Mutating a minibinder against Cys-tRNA(Pro)/Cys-tRNA(Cys) deacylase

The binder covers a surface where a helix near the target's N terminus lies beside a helix near its C terminus and some adjoining loops. Leucine, alanine, threonine and proline make much of this patch fairly nonpolar, with acidic side chains at one edge. The target is Cys-tRNA(Pro)/Cys-tRNA(Cys) deacylase from Alphaproteobacteria, and the binder is a helical miniprotein of 77 residues. All structures and binding outcomes here are computed predictions, with no experiment behind them.

Target sequence: MQDTSATLTLDALGISYERHVYDYDPSAGKLGVAAAAALGLSPDHVLKTLMVQIDGRPACVVLPADRELDFARVAQAFGGRKAKMLSRPDAEQRTGYRIGGVSPFGQRSAVPTAFEQCGMDGPPVVINGGHQGLLIELSPQDALTATGGLVADLVKPL

Starting binder: MSDDERRRLIDEALFEFADNIRFKHEMFPEWRNREEKRLLRQLRRARADGDPEEVRRLVRQLMAVFAEKRRRRRAAR

A model of the two together, with the target as the first chain:
Amino acid sequence: MQDTSATLTLDALGISYERHVYDYDPSAGKLGVAAAAALGLSPDHVLKTLMVQIDGRPACVVLPADRELDFARVAQAFGGRKAKMLSRPDAEQRTGYRIGGVSPFGQRSAVPTAFEQCGMDGPPVVINGGHQGLLIELSPQDALTATGGLVADLVKPL
Amino acid sequence: MSDDERRRLIDEALFEFADNIRFKHEMFPEWRNREEKRLLRQLRRARADGDPEEVRRLVRQLMAVFAEKRRRRRAAR
């Protein structure tokens, strides 16, 4: 598998990770859940990376693939008032990735990053590796270090 | 891709990460102990000098400090 900005960043940091390659299906409804199914992984350990804006300022949120953001909680996590999704073109331009291949690692422009706490409480996490069809598996602690991320409540209650 | 091209890309990724650490440390006041502050000053200097070996060394030291802080916080609960 060729390098991505995400894997180059993890390599530069000396972080251990495992690559998971799968057949990307752009017609799938929930891409992260489809990726988990293709790999035979629990969706609790597969996280999706979404780009948001908080009062017009971009940020990155990482959460379990089968959960949904609570935008009030997202705004609170970043100390802002209102959060919404960043547009797809803005997400691609700011991160340097294509939709379906957005990683929190190695993004072209630095943004604040938050991880949903329920996905970060022990086992290795599986996160997009910066290319459609590529996931990477690494420790939660290393993911936080590699992004300078914070842990917060980001998702709607069950 | 050549080995030299790959090494250049890794160095660029390292430098971008170093710049992002400096940007993001303001969001985590608990990261600003004496050792962290010393390492961040050294990292700023190494980054300005464009020295990837020294930047890598300092980033690794900072990552170890961050990992120890997270471990101590868990143990204190």

At the start, binder helix 1 lays Leu9, Ile10, Ala13, Leu14 and Phe17 against target Leu8, Ala12 and Leu13, then continues toward target Ala110 and Pro112. Binder helix 3 meets target Thr145 through Met63 and Arg70. Each variant is made from, and compared with, the working design: the best so far, initially this starting sequence.

1. I'd call the combination of Trp31 to Tyr, Met63 to Tyr and Arg70 to His a predicted loser for binding the target. In the working design, loop residue Trp31 grazes target Gly148, Met63 rests on target Leu13 and Thr145, and Arg70 hydrogen bonds to that threonine. The variant has no reliable modelled pose. Rigid rings may fit poorly where flexible side chains meet Thr145, but the mutations cannot be judged separately, and none is kept.

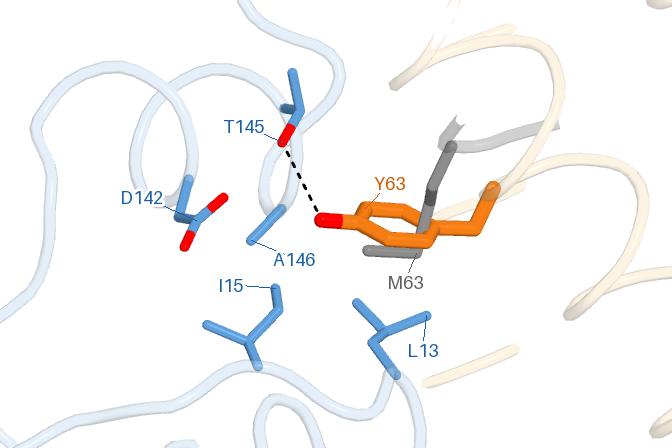
Met63 to Tyr, with the old side chain gray, the new one orange, and target residues including Leu13, Ile15 and Thr145 blue. Here and below, any dashes link polar atoms that lie close in one sampled model; a bond that most other predictions lack is treated as absent in the text.

2. Where Trp31 to Ser and Met63 to Tyr are made, this binder's predicted affinity drops sharply. No dependable pose emerges to show what replaces the methionine's packing against target Leu13 and Thr145. Tyr63 is shared with the previous variant, which makes it a suspect, although serine also strips a large aromatic group from the binder's loop. The working design stays as it is.

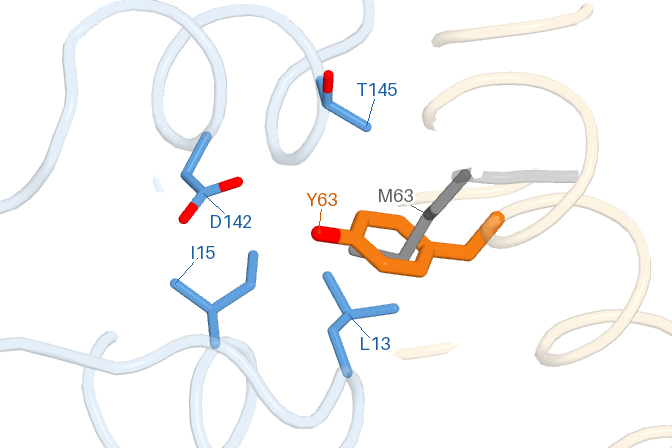
Met63 to Tyr beside target Leu13, Ile15, Asp142 and Thr145.

3. Arg70 to Gln appears detrimental to predicted binding. The arginine reaches from helix 3 to hydrogen bond with target Thr145, whereas the variant cannot be placed with confidence. Glutamine, shorter and still polar, may lose that bond while offering little nonpolar surface in exchange. It is not carried forward.

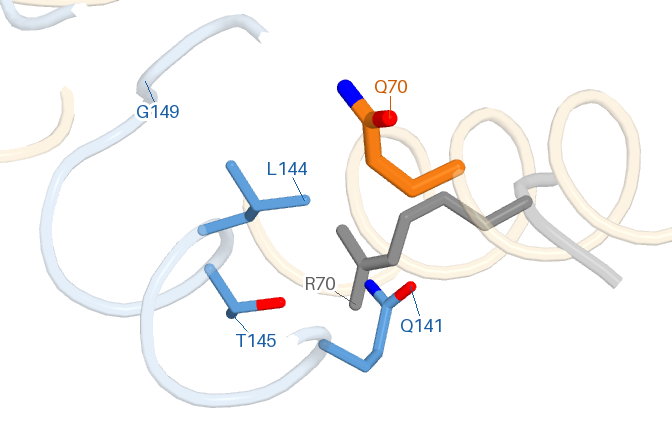
Arg70 to Gln near target Gln141, Leu144 and Thr145.

4. Once Leu14 to His is made, the modelled interaction with the target is severely undermined. Leu14, on helix 1, lies against target Ala12, and with histidine the binder's position becomes uncertain. An alanine methyl group offers no hydrogen bonding partner, so a polar ring is plausibly a poor neighbour for it. Leucine stays.

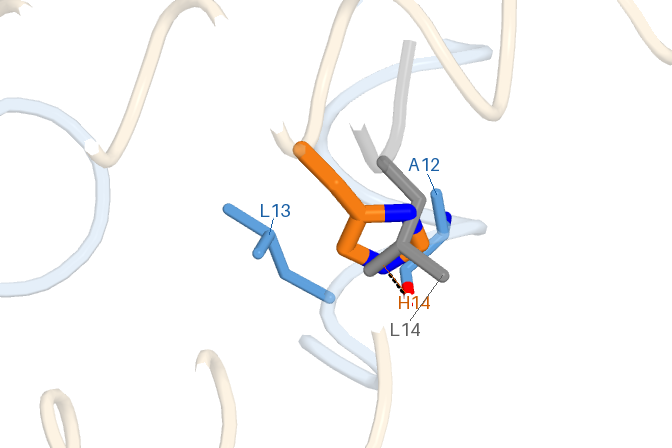
Leu14 to His opposite target Ala12 and Leu13.

5. The predicted binding outcome for Phe17 to Asn, compared with the working design, is a large loss. The helix 1 phenylalanine touches target Leu13 and Ala146, spanning the two target helices, while the variant finds no convincing pose. A small polar amide probably cannot cover this nonpolar junction, and the mutation is dropped.

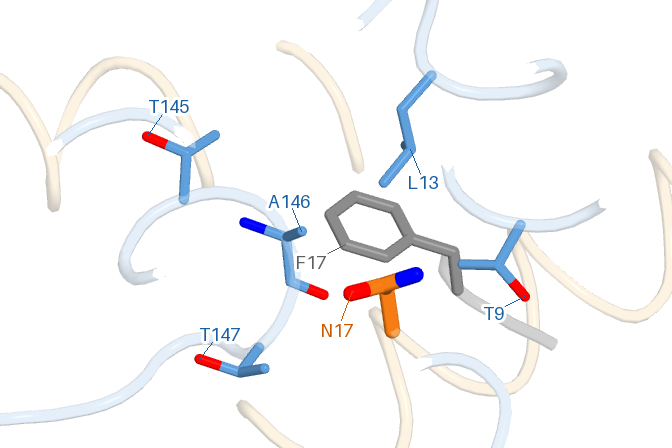
Phe17 to Asn among target Thr9, Leu13 and Ala146.

6. With Ala13 to Trp, Glu16 to Gln and Trp31 to Phe introduced, the binder's computed affinity falls steeply. Beforehand, Ala13 sits against target Leu8, while Glu16 and Trp31 only brush target Arg108 and Gly148, respectively. Afterward the pose is unresolved. Crowding from a tryptophan in an alanine's space is a reasonable guess, though that mutation is not isolated. All three are set aside.

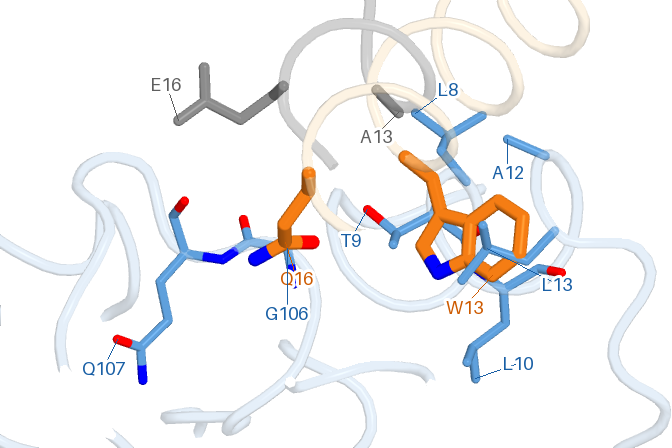
Ala13 to Trp and Glu16 to Gln, laid onto the working design's pose near target Leu8, Thr9 and Gln107.

7. I'd call Phe17 to Thr with Arg60 to Gln a heavy loser for predicted binding. Arg60, on helix 3, only skims target Leu13 and Gly14, whereas Phe17 packs against target Leu13 and Ala146. The variant yields no trustworthy pose. Loss of the ring seems the likelier cause, given the asparagine result, but Gln60 may contribute. Neither is kept.

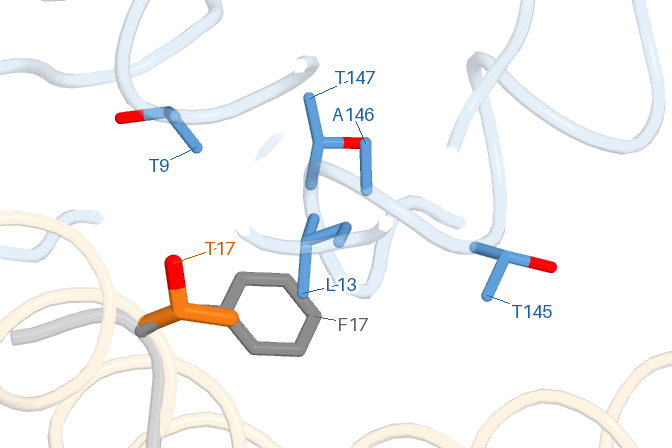
Phe17 to Thr facing target Thr9, Leu13 and Ala146.

8. Where Phe66 to Trp and Arg74 to Asn are made, this binder's predicted affinity climbs. Both lie on helix 3. Phe66 has no lasting contact with the target, but the larger tryptophan reaches target Thr145; position 74 makes no consistent contact with either side chain. The added packing is a plausible explanation, although the mutations are only tested together. Both enter the working design.

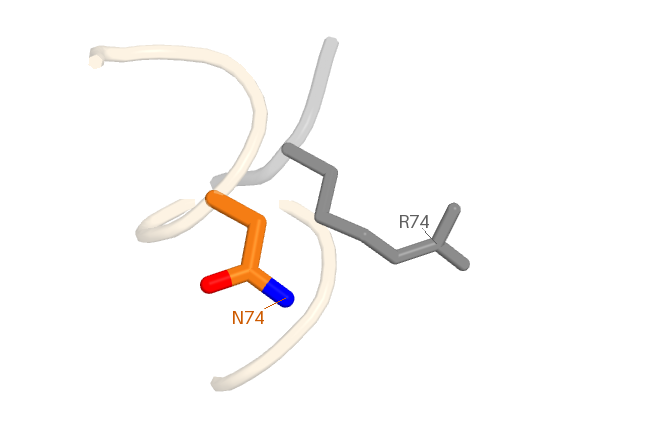
Arg74 to Asn, with no target residue near enough to be drawn.

9. The set of Leu9 to Glu, Met27 to Glu and Arg60 to Leu appears highly detrimental to modelled binding. Glu9 still lies on target Leu8 but brings a negative charge close to target Asp3. Glu27 only grazes target Pro112, where methionine packs, and Leu60 remains marginal beside target Leu13. Binder Lys24 and Phe28 also lose their packing on target Thr147 and Leu150. Repulsion and thinner nonpolar contact may both contribute, and the set is discarded.

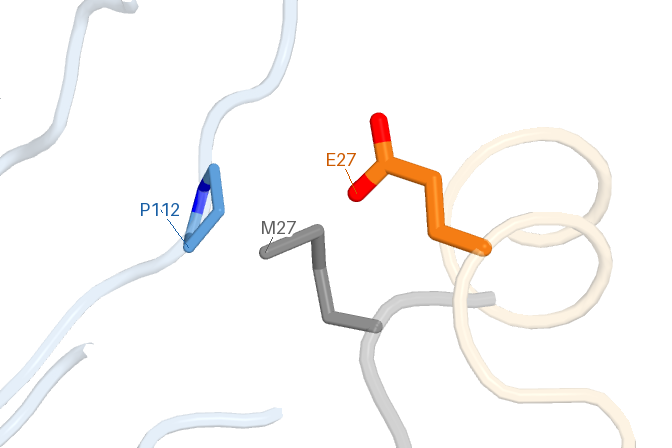
Met27 to Glu next to target Pro112.

10. Once Leu14 to Trp is made, the predicted interaction is greatly weakened. The leucine's contact with target Ala12 gives way to an uncertain pose. Tryptophan is largely hydrophobic, so polarity alone seems unlikely to explain this position. Taken with histidine, it suggests that leucine's size and aliphatic shape matter, and leucine again stays.

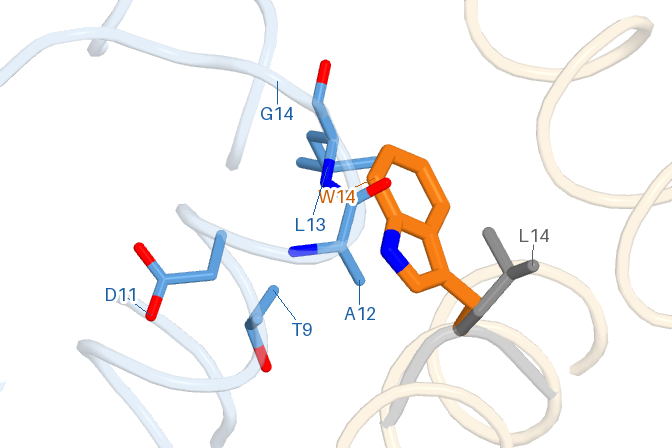
Leu14 to Trp, laid onto the working design's pose near target Asp11, Ala12 and Leu13.

11. The computed binding outcome for Asn20 to Tyr with Arg70 to Phe is a large loss against the working design. There, helix 1 residue Asn20 rests on target Ala110, while Arg70 hydrogen bonds to target Gln141 and Thr145 and packs against Leu144 and Thr145. The variant has no reliable placement, so its contacts cannot tell us which new ring is responsible. The pair is not adopted.

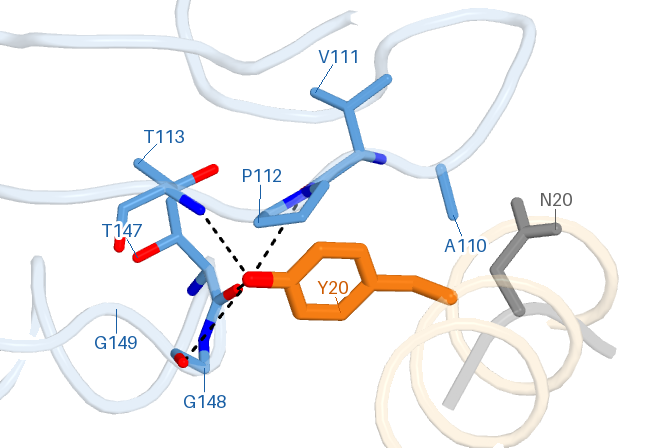
Asn20 to Tyr near target Ala110, Val111, Pro112 and Thr147.

12. With Phe17 to Val introduced, the binder's expected affinity falls a long way. Valine only brushes target Thr9 and Leu13 and no longer reaches Ala146, and binder Ile10 loses its packing against target Asp11. Valine is nonpolar, so the shortcoming it shares with asparagine and threonine is probably a lack of size and reach. Phe17 remains.

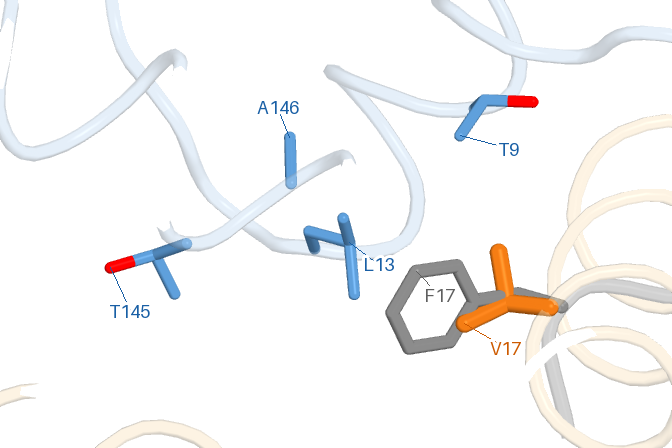
Phe17 to Val beside target Thr9, Leu13 and Ala146.

13. I'd call Arg6 to Lys neutral for predicted binding. Near the start of helix 1, arginine forms salt bridges with target Asp3 and Asp11 but also approaches the like charge of target Arg19. Lysine keeps only the Asp3 bridge and avoids Arg19, while binder Arg56 loses a hydrogen bond to the backbone of target Ala12. Lost attraction and relieved repulsion may roughly cancel. The working design keeps arginine.

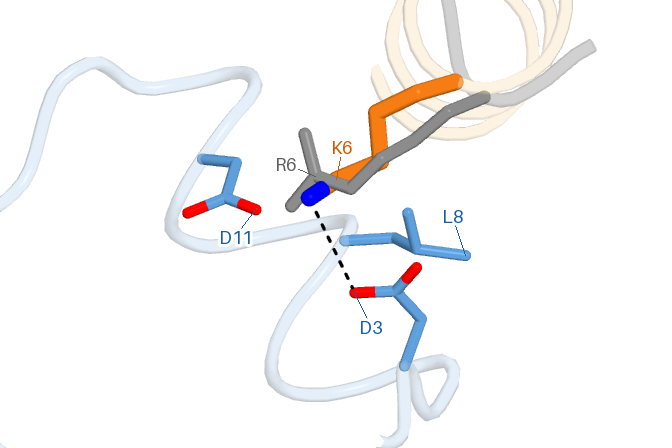
Arg6 to Lys with target Asp3, Leu8 and Asp11.

14. Where Phe28 to Leu is made, this binder's modelled affinity rises. The phenylalanine, in the loop after helix 1, lies against target Leu150. Leucine makes no persistent target contact, and binder Met27 loses its packing on target Pro112, so the contacts do not explain the gain. Leu28 joins the working design.

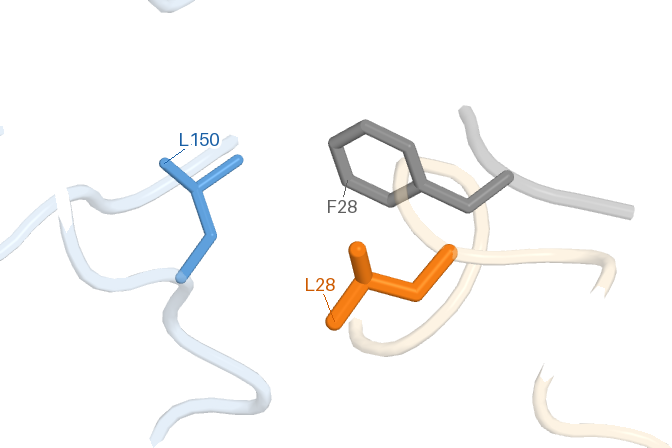
Phe28 to Leu near target Leu150.

15. The combination of Phe23 to Glu, Arg70 to Phe and Asn74 to Arg appears beneficial to predicted binding. The pose shifts. On helix 1, Glu23 keeps contact with target Ala110 but gives up Val111 and Pro112. Phe70 trades the arginine's hydrogen bonds for packing across target Met120, Pro140, Gln141, Leu144 and Val151, a mostly nonpolar patch suited to a ring. Position 74 goes from grazing target Gln141 to grazing the loop around target Asp121. Binder Asn20 and Lys24 gain hydrogen bonds to the backbone of target Gln107 and Thr147, respectively, and Lys24 gains packing on target Val111, while binder His25 and Met27 leave target Gly148 and Leu150. Phe70 also appears in variant 11, so its companions or background evidently matter. All three mutations are carried forward, with none credited alone.

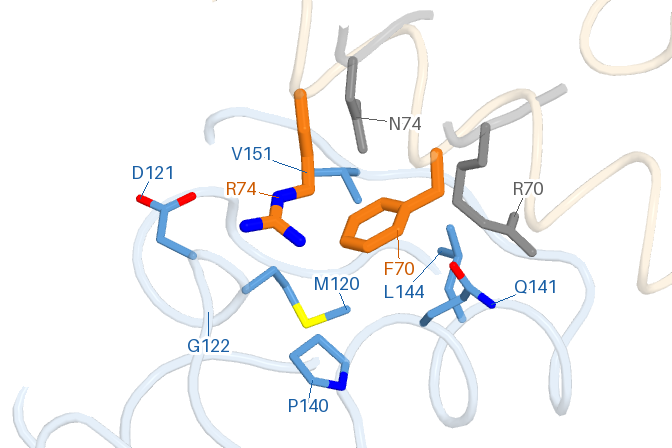
Arg70 to Phe and Asn74 to Arg beside target Met120, Asp121, Pro140, Leu144 and Val151.

16. Once Lys24 to Gln, Phe70 to Leu and Arg73 to Ser are made, the predicted interaction is about as strong as in the working design. Gln24 keeps the hydrogen bond to the backbone of target Thr147, adds one to that of Val111, and moves its packing from Ala110 toward Pro112. Leu70 covers only target Gln141 and Leu144, and Ser73 gives up contacts with target Gln117 and Val151. Elsewhere, binder Arg74 gains a hydrogen bond to the backbone of target Met120, and binder Met27 leaves target Ala110. New backbone bonds may offset the reduced packing. The working design is unchanged.

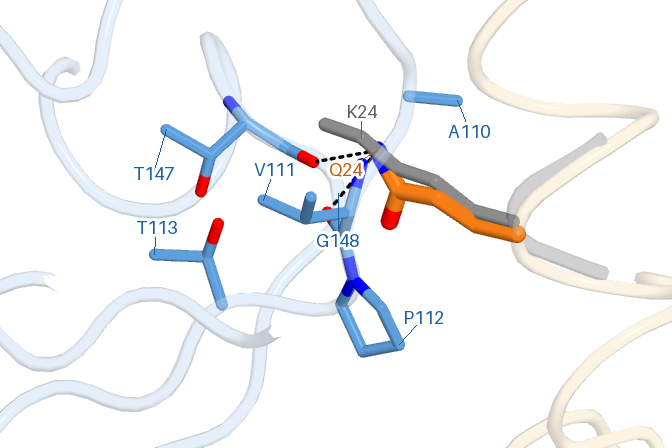
Lys24 to Gln among target Val111, Pro112 and Thr147.

17. The predicted binding outcome for Leu14 to Lys, Lys24 to Arg and Arg74 to Glu is a large loss. In the working design, Leu14 now touches target Ala12 only lightly, Lys24 lies along target Ala110 and Val111 while bonding to the Thr147 backbone, and Arg74 skims the loop around target Asp121. No credible pose remains. Lys14 is suspect, given the other results at that position, but Glu74 could be repelled by Asp121 and Arg24 could fit poorly. None is kept.

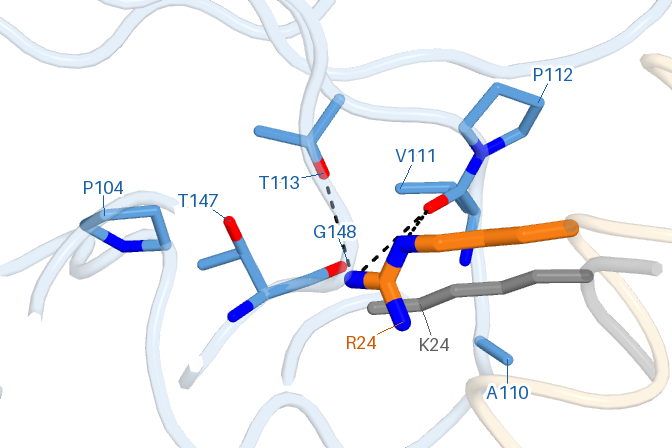
Lys24 to Arg near target Ala110, Val111 and Thr147.

The best design overall is variant 15, whose predicted binding is far better than the start's and whose interface is modelled with confidence. It carries Phe23 to Glu, Phe28 to Leu, Phe66 to Trp and Arg70 to Phe, with position 74 back at its original arginine.

Final binder: MSDDERRRLIDEALFEFADNIREKHEMLPEWRNREEKRLLRQLRRARADGDPEEVRRLVRQLMAVWAEKFRRRRAAR

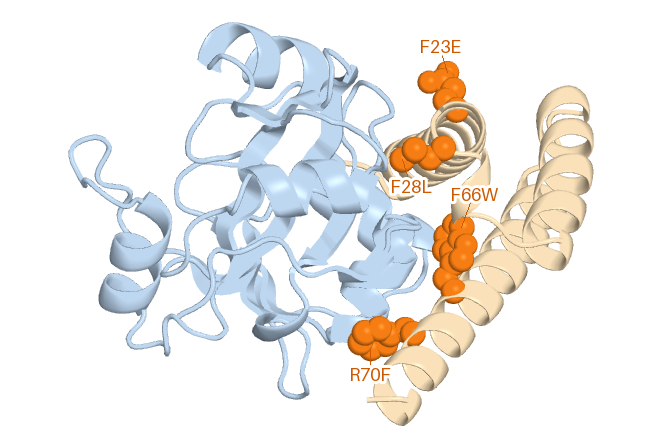
The whole final complex, with the target pale blue, the binder pale orange, and side chains that differ from the start as orange spheres.

Against this target, the predictions favor a closely fitted nonpolar face on binder helix 1: Leu9 and a small Ala13 on target Leu8, Ile10 and Leu14 by target Ala12, and a large Phe17 spanning target Leu13 and Ala146. Binder position 6 suits a positive side chain, arginine or lysine, near target Asp3. Positions 20 and 24 suit side chains that hydrogen bond to the target backbone, while Met27, Leu28 and Trp31 gather around target Pro112.

On binder helix 3, the favored design puts Met63 and Trp66 against target Thr145 and a hydrophobic residue at position 70 beside target Leu144. The predictions argue against shrinking Phe17, replacing Leu14 with a ring, or putting glutamine at position 70. With less certainty, because these mutations come in groups, they also disfavor acidic residues at binder positions 9 and 27, lysine at 14, and bulky aromatics at 13, 20 and 63.